# A nanobody against a NifU N-terminal domain-containing protein

The target is the NIF system FeS cluster assembly NifU N-terminal domain-containing protein from an unclassified member of the Desulfobacteraceae, and the binder is a nanobody.

Target sequence: MCLADGYGRVTGSCGDTVEIFLRFEKGKVKQASFQTDGCGSSTVCGSFAAELALGRTPDELTDITGETILEILGGLPEEDRHCAFLAADALQESLHNFMTRGKGKHQNSQL

Starting nanobody sequence: EVQLVESGGGVVQPGGSLRLSCVASRIDFSLSIMAWYRQTPGNQRDWLATISISGLTTYADSVKGRFTVSRDNAKNTVYLQMNSLRPEDTALYYCRDFNNNYWGQGTLVTVSS

Here is the predicted structure of the unmutated complex.
């Protein structure tokens, strides 16, 4: 995973875990991937979250929510709706990881 | 600058078939999640089907088993194959690009005896 610039891992109350990996080039997501140990709905939601991120800037990524993923899928059964929010949370965690890793590199001396 | 153009609409008898096309220009279509919607007068656009970049498909219950979405990235085109058409399928059909947030102008389908 040396190619990932951002990494997010979220485990929901259901026990399902979604991971999202982002690589940025020229300020935009160039590559995105996911992993999950969850059911088919977690796989579908994770896949769409990663694919929706492609070509977006960090600011544009903040707009991707669980509701965004539900819209792409035309909704989900009530028992599966949490998968969309779990995937969106993993994506936001990956973004947060990317943003804080850059700041961490420069915080050593506050030059 | 980005354009999505639907085509393939027309008049068809109940039980018939049509294949709609949506051609994208000035975008890398292979990097877009695409969907089909339809709209009847006085109503909001209804979601029908989505196809992911990797080819994963999902369908509204009203069309599952009758409609099939597919893509041909070499032709920058998304298709909607519509079988067993019913009068209630009469609508203006649109494609949508979720990654760039664009809509097409629509193609009219009329199912009438």
């Amino acid at each position: 995973m040396c190619l990932a610039d951002g990494y997010g891992r979220v485990t929901g109350s259901c026990g399902d875990t979604v991971e999202i990996f982002l690589r940025f080039e020229k300020g935009k997501v160039k590559q995105a991937s996911f992993q999950t140990d969850g059911c088919g709905s977690s796989t579908v939601c994770g896949s769409f979250a990663a694919e929706l991120a492609l070509g977006r800037t960090p600011d544009e990524l903040t707009d991707i929510t669980g509701e965004t993923i539900l819209e792409i899928l035309g909704g989900l059964p009530e028992e599966d709706r949490h998968c969309a929010f779990l995937a969106a949370d993993a994506l936001q965690e990956s973004l947060h990881n990317f943003m804080t890793r850059g700041k961490g590199k420069h915080q050593n001396s506050q030059l | 600058e980005v354009q999505l153009v639907e085509s393939g609409g027309g008049v068809v008898q109940p039980g018939g078939s049509l294949r709609l096309s949506c051609v994208a220009s000035r975008i890398d279509f292979s990097l877009s999640i695409m969907a089909w919607y339809r709209q009847t007068p006085g109503n909001q656009r209804d979601w029908l089907a989505t196809i992911s970049i990797s080819g994963l498909t999902t369908y509204a219950d009203s069309v599952k088993g009758r409609f099939t979405v597919s893509r041909d990235n070499a032709k920058n085109t998304v298709y909607l194959q519509m079988n067993s058409l019913r009068p209630e399928d009469t609508a203006l059909y649109y494609c949508r690009d979720f990654n760039n947030n664009y809509w097409g102008q629509g193609t009219l389908v009329t199912v009438s005896s």

Every structure and every binding effect described here was computed; nothing was measured in a laboratory.

## Step 1: L31V + S52Q + L56Q

L31V in CDR1, joined by S52Q and L56Q in CDR2, was predicted to destabilize the complex by a wide margin, so the starting design stayed in place. Its Ser52 packed on the target's Phe48, and its Leu56 on the target's Val44 and Phe48; Leu31 had no steady contact. The model found no reliable placement for the triple variant. One plausible reason is that polar Gln56 suited the apolar pair Val44 and Phe48 poorly, though the three substitutions were never separated.

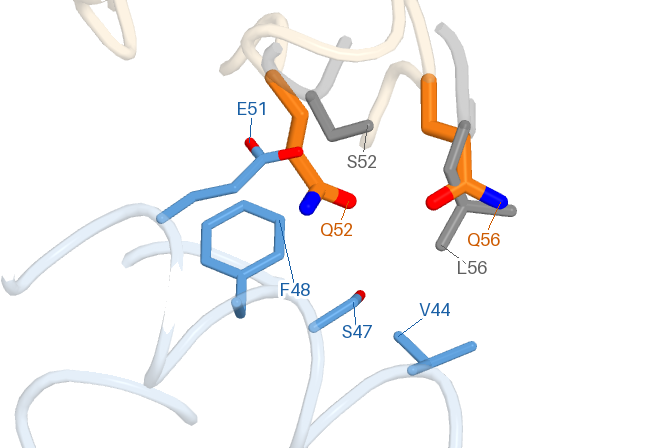
Close-up of S52Q and L56Q, with the old side chains in gray, the new ones in orange and the target's Val44, Ser47, Phe48 and Glu51 in blue. Dashes in these pictures mark polar contacts in a single prediction; the text follows the consensus of the predictions, so the two can differ.

## Step 2: S52Y + S54E + F98N

With S52Y and S54E in CDR2 and F98N in CDR3, the nanobody scored far below the best design so far, which was still the starting one. There, Ser54 hydrogen-bonded to the target's Glu51 through both its backbone and its side chain, while Phe98 packed on the target's Ile72. No trustworthy pose emerged for the variant. Glu54 would bring a negative charge towards the negative Glu51, a likely source of repulsion, but the other two substitutions may have contributed.

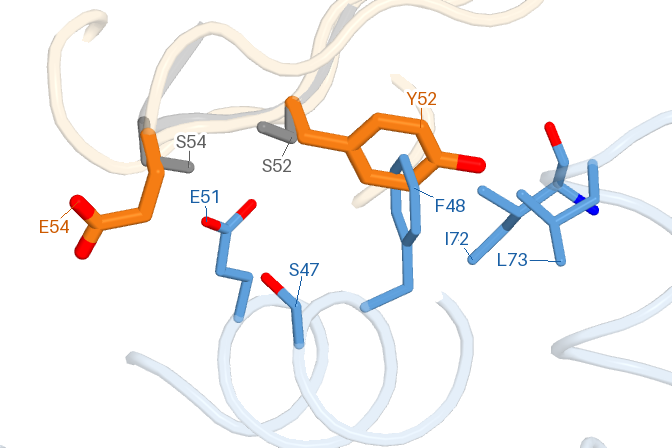
Close-up of S52Y and S54E, the variant laid onto the earlier design's pose, with the target's Ser47, Phe48, Glu51, Ile72 and Leu73.

## Step 3: I33N + G55E

I33N in CDR1 plus G55E in CDR2 was predicted to stabilize the complex, and this pair became the best design so far. Ile33 had packed on the target's Phe48, Glu51, Leu52 and Ile72; Asn33 kept only Ile72. Position 55 had no steady target contact before or after. Elsewhere, the side chain of Ser52 gained a hydrogen bond to Glu51, but Thr50 lost its packing on Phe48 and Asn99 its hydrogen bond to the backbone of Glu51. The contacts do not account for the gain, and neither substitution can be credited alone.

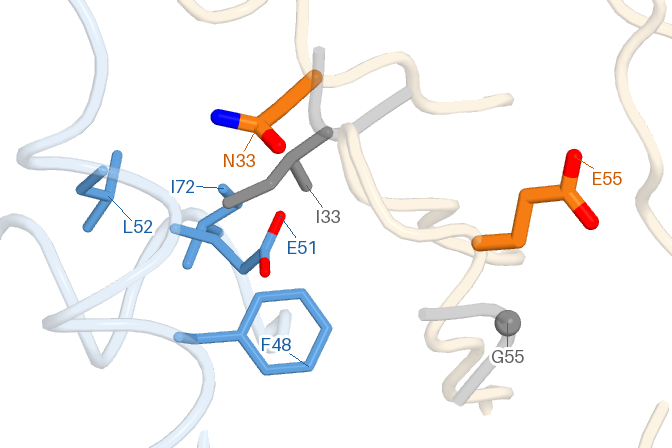
Close-up of I33N and G55E, with the target's Phe48, Glu51, Leu52 and Ile72.

## Step 4: T50V + L56I

T50V + L56I, both in CDR2, was inferior by the score, and by a lot, so the Asn33 and Glu55 design was kept. In that design, the side chain of Thr50 hydrogen-bonded to the backbone of the target's Ile72 and packed on the same residue, while Leu56 packed on Phe48 and Glu51. The variant gave no dependable pose. Valine cannot make a side-chain hydrogen bond, so losing that bond may have hurt in this setting, where residue 33 was polar.

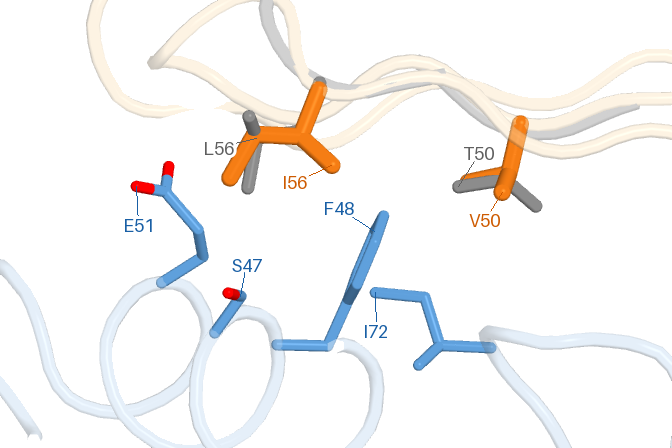
Close-up of T50V and L56I, the variant laid onto the earlier design's pose, with the target's Ser47, Phe48, Glu51 and Ile72.

## Step 5: N33I + T50V + L56I

The same CDR2 pair, now accompanied by N33I in CDR1, was superior by the score, and the triple variant was carried forward. Ile33 packed again on the target's Phe48, Glu51 and Leu52. Val50 and Ile56 both packed on Phe48, and the side chain of framework Trp47 gained a hydrogen bond to the backbone of Ile72. Set beside step 4, this isolates N33I in the presence of Val50 and Ile56: there, isoleucine was much preferred to asparagine. Three apolar side chains gathered around an aromatic one probably support each other.

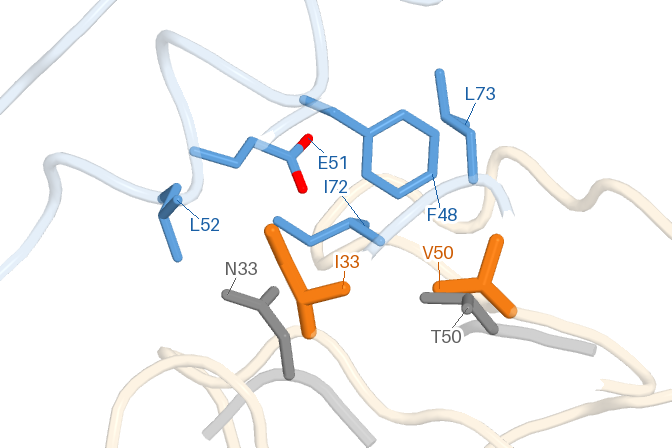
Close-up of N33I and T50V, with the target's Phe48, Glu51, Leu52, Ile72 and Leu73.

## Step 6: V50W + S52N

V50W + S52N, again in CDR2, scored far below the best design so far, which therefore did not change. Val50 had packed on the target's Phe48; Ser52 had done the same while its side chain hydrogen-bonded to Glu51. The variant's pose could not be trusted, so its new contacts are unknown. Tryptophan is much larger than valine and may simply not have fitted, but Asn52 could share the blame.

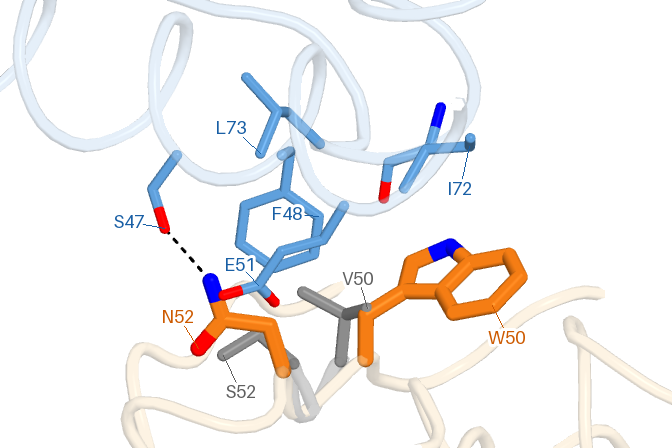
Close-up of V50W and S52N, with the target's Ser47, Phe48, Glu51, Ile72 and Leu73.

## Step 7: V50K + F98V + N99H

V50K in CDR2 with F98V and N99H in CDR3 was predicted to destabilize the complex strongly, and the step 5 design remained the reference. Before the change, Val50 packed on the target's Phe48, Phe98 packed on Ile72, and the side chain of Asn99 hydrogen-bonded to the backbone of Glu51. Afterwards no reliable interface could be read. A charged lysine in place of an apolar residue beside Phe48 is a reasonable suspect, not a proven one.

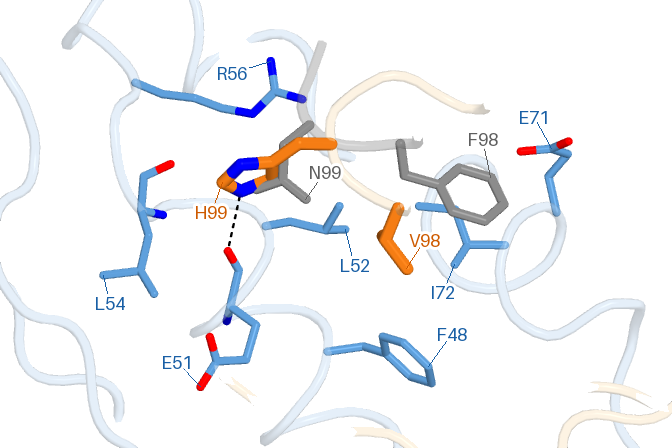
Close-up of F98V and N99H, with the target's Phe48, Glu51, Leu52, Leu54, Arg56, Glu71 and Ile72.

## Step 8: V50T + I56V

V50T + I56V in CDR2 was far inferior by the score, leaving the best design so far untouched. Here the pose was readable. Thr50 still packed on the target's Phe48 and its side chain regained the hydrogen bond to the backbone of Ile72, but Trp47 lost its own bond to that backbone. Val56, smaller than isoleucine, made only marginal contact with Phe48. The lost apolar contact may have outweighed the regained bond.

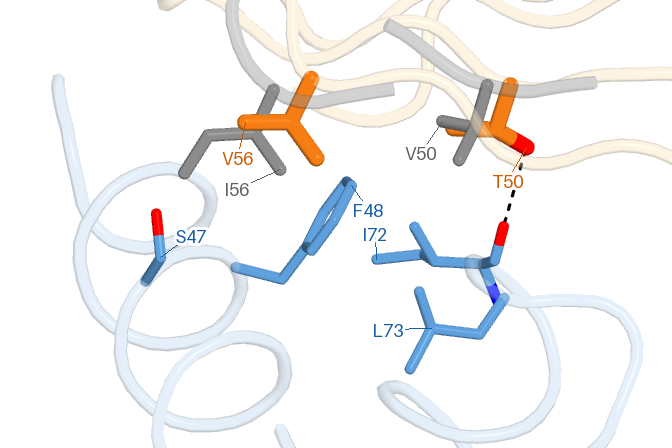
Close-up of V50T and I56V, with the target's Ser47, Phe48, Ile72 and Leu73.

## Step 9: I33V + V50I + N99W

I33V in CDR1, V50I in CDR2 and N99W in CDR3 together scored far below the best design so far, which was retained. Ile33 had packed on the target's Phe48, Glu51 and Leu52, Val50 on Phe48, and Asn99 had bonded to the backbone of Glu51. The model did not settle on a pose. Two of the swaps were between similar apolar residues, so the bulky, aromatic Trp99 stands out as a possible cause, though nothing isolates it.

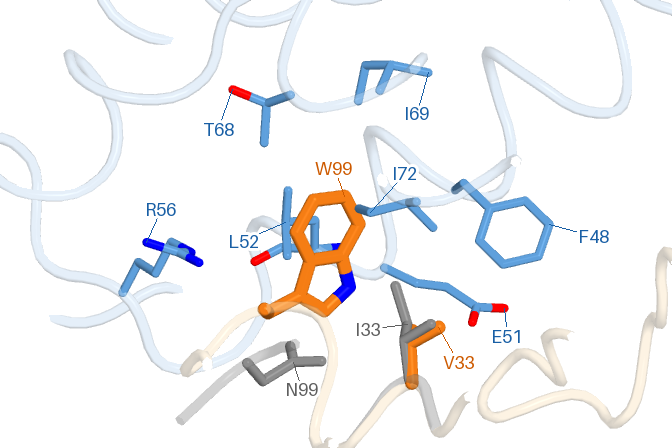
Close-up of I33V and N99W, the variant laid onto the earlier design's pose, with the target's Phe48, Glu51, Leu52, Arg56, Thr68, Ile69 and Ile72.

## Step 10: L31R + T58V + F98V

L31R in CDR1, T58V in CDR2 and F98V in CDR3 were together predicted to stabilize the complex, and the variant became the best design so far. Leu31 had only grazed the target's Leu54, whereas the side chain of Arg31 hydrogen-bonded to the backbone of Lys30. Position 58 touched Val44 and Leu73 only lightly in either form, and Val98 still packed on Ile72. The new polar bond is the clearest change and may explain the gain, but the credit belongs to the set.

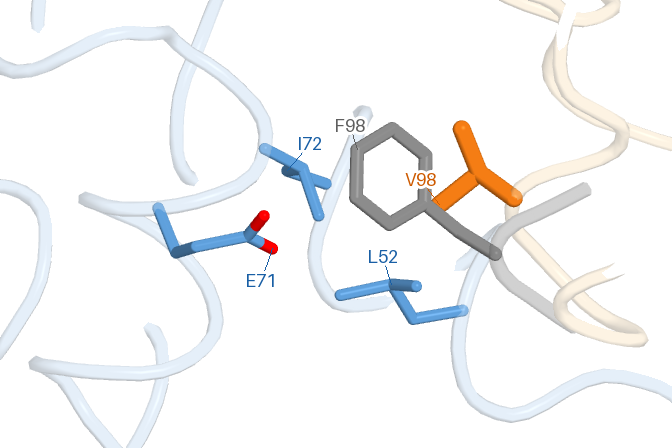
Close-up of F98V, with the target's Leu52, Glu71 and Ile72.

## Step 11: I33Q + S52Y + I53L

I33Q in CDR1 with S52Y and I53L in CDR2 was much inferior by the score, so the step 10 design held its place. In it, Ile33 packed on the target's Phe48, Glu51 and Leu52, Ser52 packed on Phe48, and Ile53 both packed on Glu51 and hydrogen-bonded to it through its backbone. The variant's pose was not reliable. Polar Gln33 probably matched the apolar Phe48 and Leu52 less well.

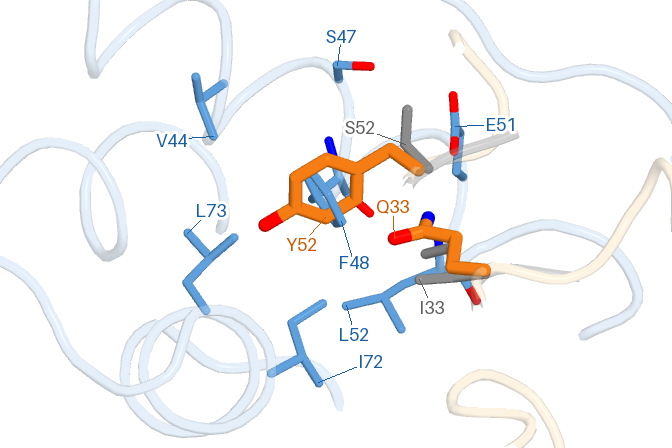
Close-up of I33Q and S52Y, the variant laid onto the earlier design's pose, with the target's Val44, Ser47, Phe48, Glu51, Leu52, Ile72 and Leu73.

## Step 12: I33L + S52K

I33L in CDR1 plus S52K in CDR2 was predicted to destabilize the complex heavily, and the best design so far stood. Leucine is as apolar as the Ile33 it replaced, while Lys52 put a long, charged side chain where small Ser52 had packed on the target's Phe48. That size and charge may have been the problem, but without a dependable pose the two effects cannot be told apart.

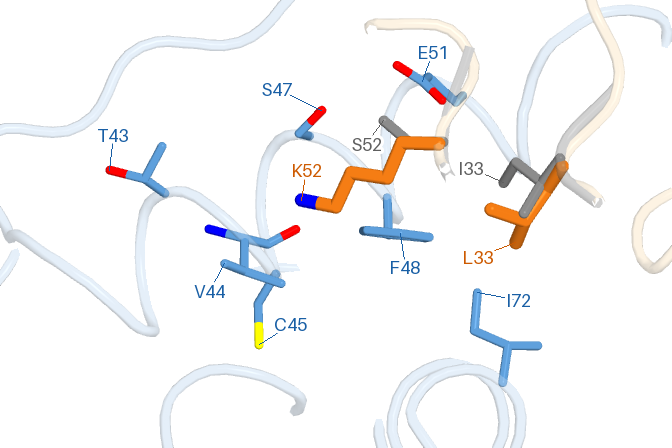
Close-up of I33L and S52K, the variant laid onto the earlier design's pose, with the target's Thr43, Val44, Cys45, Ser47, Phe48, Glu51 and Ile72.

## Step 13: I33V + S54N

I33V in CDR1 with S54N in CDR2 scored far below the best design so far, and was dropped. Ser54 had been well connected: its side chain hydrogen-bonded to the target's Ser47 and Glu51, and its backbone to Glu51 as well. No confident placement came out for the variant. Asparagine is polar too, so its larger size may have disturbed this network, and the trimmed side chain at 33 may also have mattered.

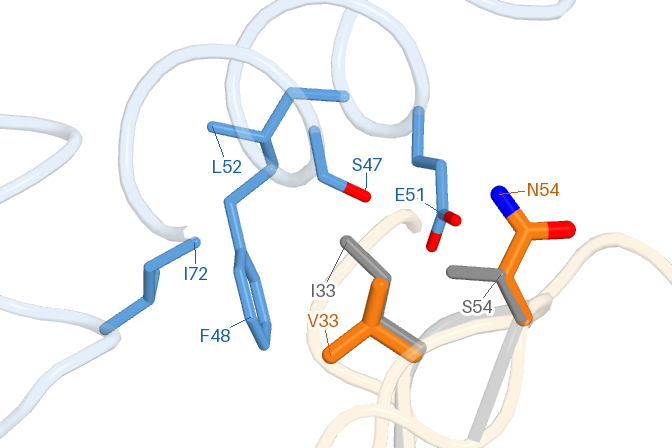
Close-up of I33V and S54N, the variant laid onto the earlier design's pose, with the target's Ser47, Phe48, Glu51, Leu52 and Ile72.

## Step 14: I51Q + S52Y + R96Y

I51Q and S52Y in CDR2 with R96Y in CDR3 was far inferior by the score; the step 10 design was kept. Ile51 made no steady target contact, but Arg96 formed a salt bridge with the target's Glu71. Tyrosine carries no positive charge and cannot replace that bridge, which likely cost something. The pose was unreliable, so the shares of the other two remain open.

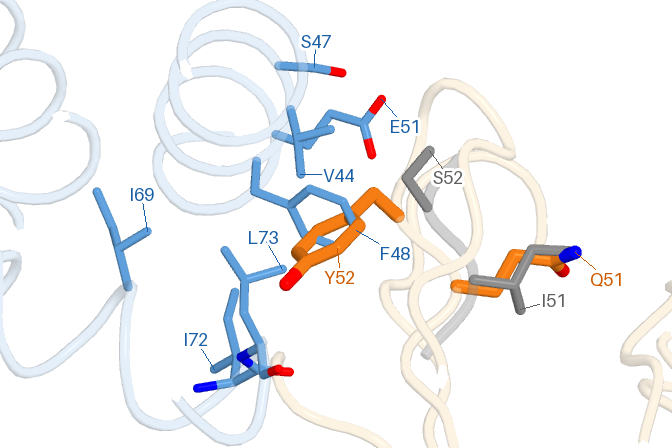
Close-up of I51Q and S52Y, the variant laid onto the earlier design's pose, with the target's Val44, Ser47, Phe48, Glu51, Ile69, Ile72 and Leu73.

## Step 15: V50P + I53S

V50P + I53S in CDR2 was predicted to destabilize the complex by a large amount, so nothing was carried forward. Yet many contacts survived. Pro50 still packed on the target's Phe48, and residue 53 kept its backbone hydrogen bond to Glu51, with the Ser53 side chain adding another. Ile56 lost its packing on Phe48, while Val58 gained packing on Val44. Reduced apolar contact may be part of the answer, but these contacts do not fully explain so large a drop.

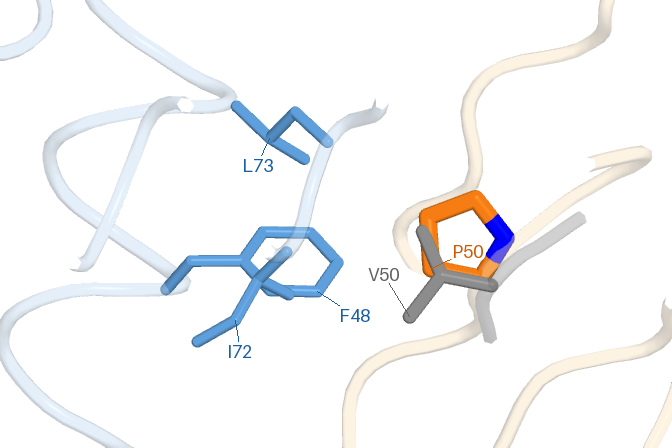
Close-up of V50P, with the target's Phe48, Ile72 and Leu73.

## Step 16: I51R + S52N + I56L

I51R, S52N and I56L, all in CDR2, together scored far below the best design so far, which stayed. Arg51, like Ile51, had no steady target contact. Asn52 exchanged packing on the target's Phe48 for a side-chain hydrogen bond to Ser47 and packing on Glu51; Leu56 kept Val44 but lost Phe48. Arg31 also lost its bond to the backbone of Lys30. Weaker apolar cover of Phe48 is a likely contributor.

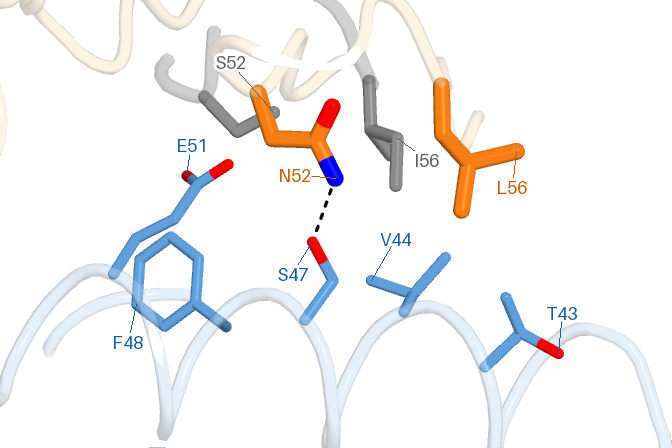
Close-up of S52N and I56L, with the target's Thr43, Val44, Ser47, Phe48 and Glu51.

## Step 17: I51L + S54N + R96N

I51L and S54N in CDR2 with R96N in CDR3 was much inferior by the score, and the reference did not move. The nanobody was modelled in a different pose. Asn54 now hydrogen-bonded to the backbone of the target's Glu71 and Ile72 instead of to Ser47 and Glu51, and Asn96 made no steady contact. Neutral asparagine cannot form the salt bridge Arg96 had made with Glu71, which may have helped loosen the original arrangement.

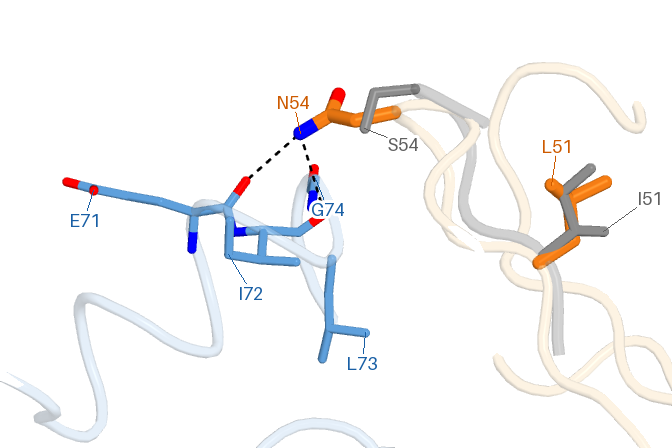
Close-up of I51L and S54N, the old binder laid onto the new pose, with the target's Glu71, Ile72, Leu73 and Gly74.

## Step 18: I33P + I53V + V98G

I33P in CDR1, I53V in CDR2 and V98G in CDR3 together were predicted to destabilize the complex severely, so the step 10 design was again retained. Its Val98 packed on the target's Ile72; glycine has no side chain with which to do so. Pro33 and Val53 also replaced residues in contact with the target, and no reliable pose was found to show which loss counted most.

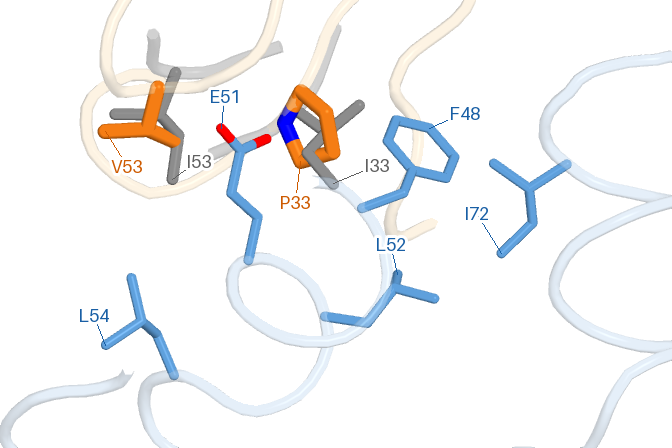
Close-up of I33P and I53V, with the target's Phe48, Glu51, Leu52, Leu54 and Ile72.

## The final design

The overall best was the step 10 design, predicted to bind far better than the start. It carries L31R + T50V + G55E + L56I + T58V + F98V, with Ile33 back as it began.

Final nanobody sequence: EVQLVESGGGVVQPGGSLRLSCVASRIDFSRSIMAWYRQTPGNQRDWLAVISISEITVYADSVKGRFTVSRDNAKNTVYLQMNSLRPEDTALYYCRDVNNNYWGQGTLVTVSS

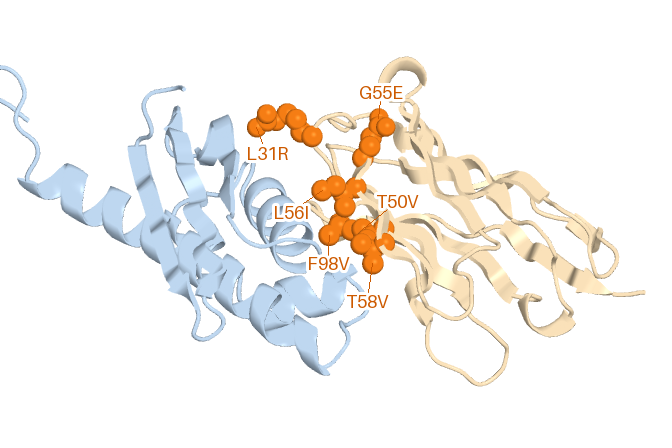
The whole final complex, with the target in pale blue, the binder in pale orange and the side chains that differ from the start as orange spheres.

## What this target wants from a binder

The predictions favor an apolar centre around the target's Phe48. Binder positions 33, 50 and 56 serve it best as Ile33, Val50 and Ile56, and they seem to work as a group: Val50 and Ile56 failed beside Asn33 and succeeded beside Ile33. Asn33 did appear in one improved design, so the preference depends on context. Polar, charged or very bulky replacements here are best avoided, and even close apolar relatives lost, though always in company.

Next to this centre, position 52 favors small Ser52; Gln, Tyr, Asn and Lys all appeared in losing sets. Around the target's Glu51, the predictions favor keeping Ile53, Ser54 and Asn99, whose hydrogen bonds reach it. A negative charge at 54 looks especially risky.

At the edges, a positive Arg96 suits the target's negative Glu71, and both neutral replacements came with large losses. Position 98 needs an apolar side chain for Ile72: valine served in the best design, while asparagine and glycine fell in losing sets. Arg31 offers a polar bond to the backbone of Lys30. Glu55 and Val58 came along with improvements, but their own value is unproven. Ile51 touches nothing on the target, yet all three sets that changed it lost, so leaving it alone is the cautious choice.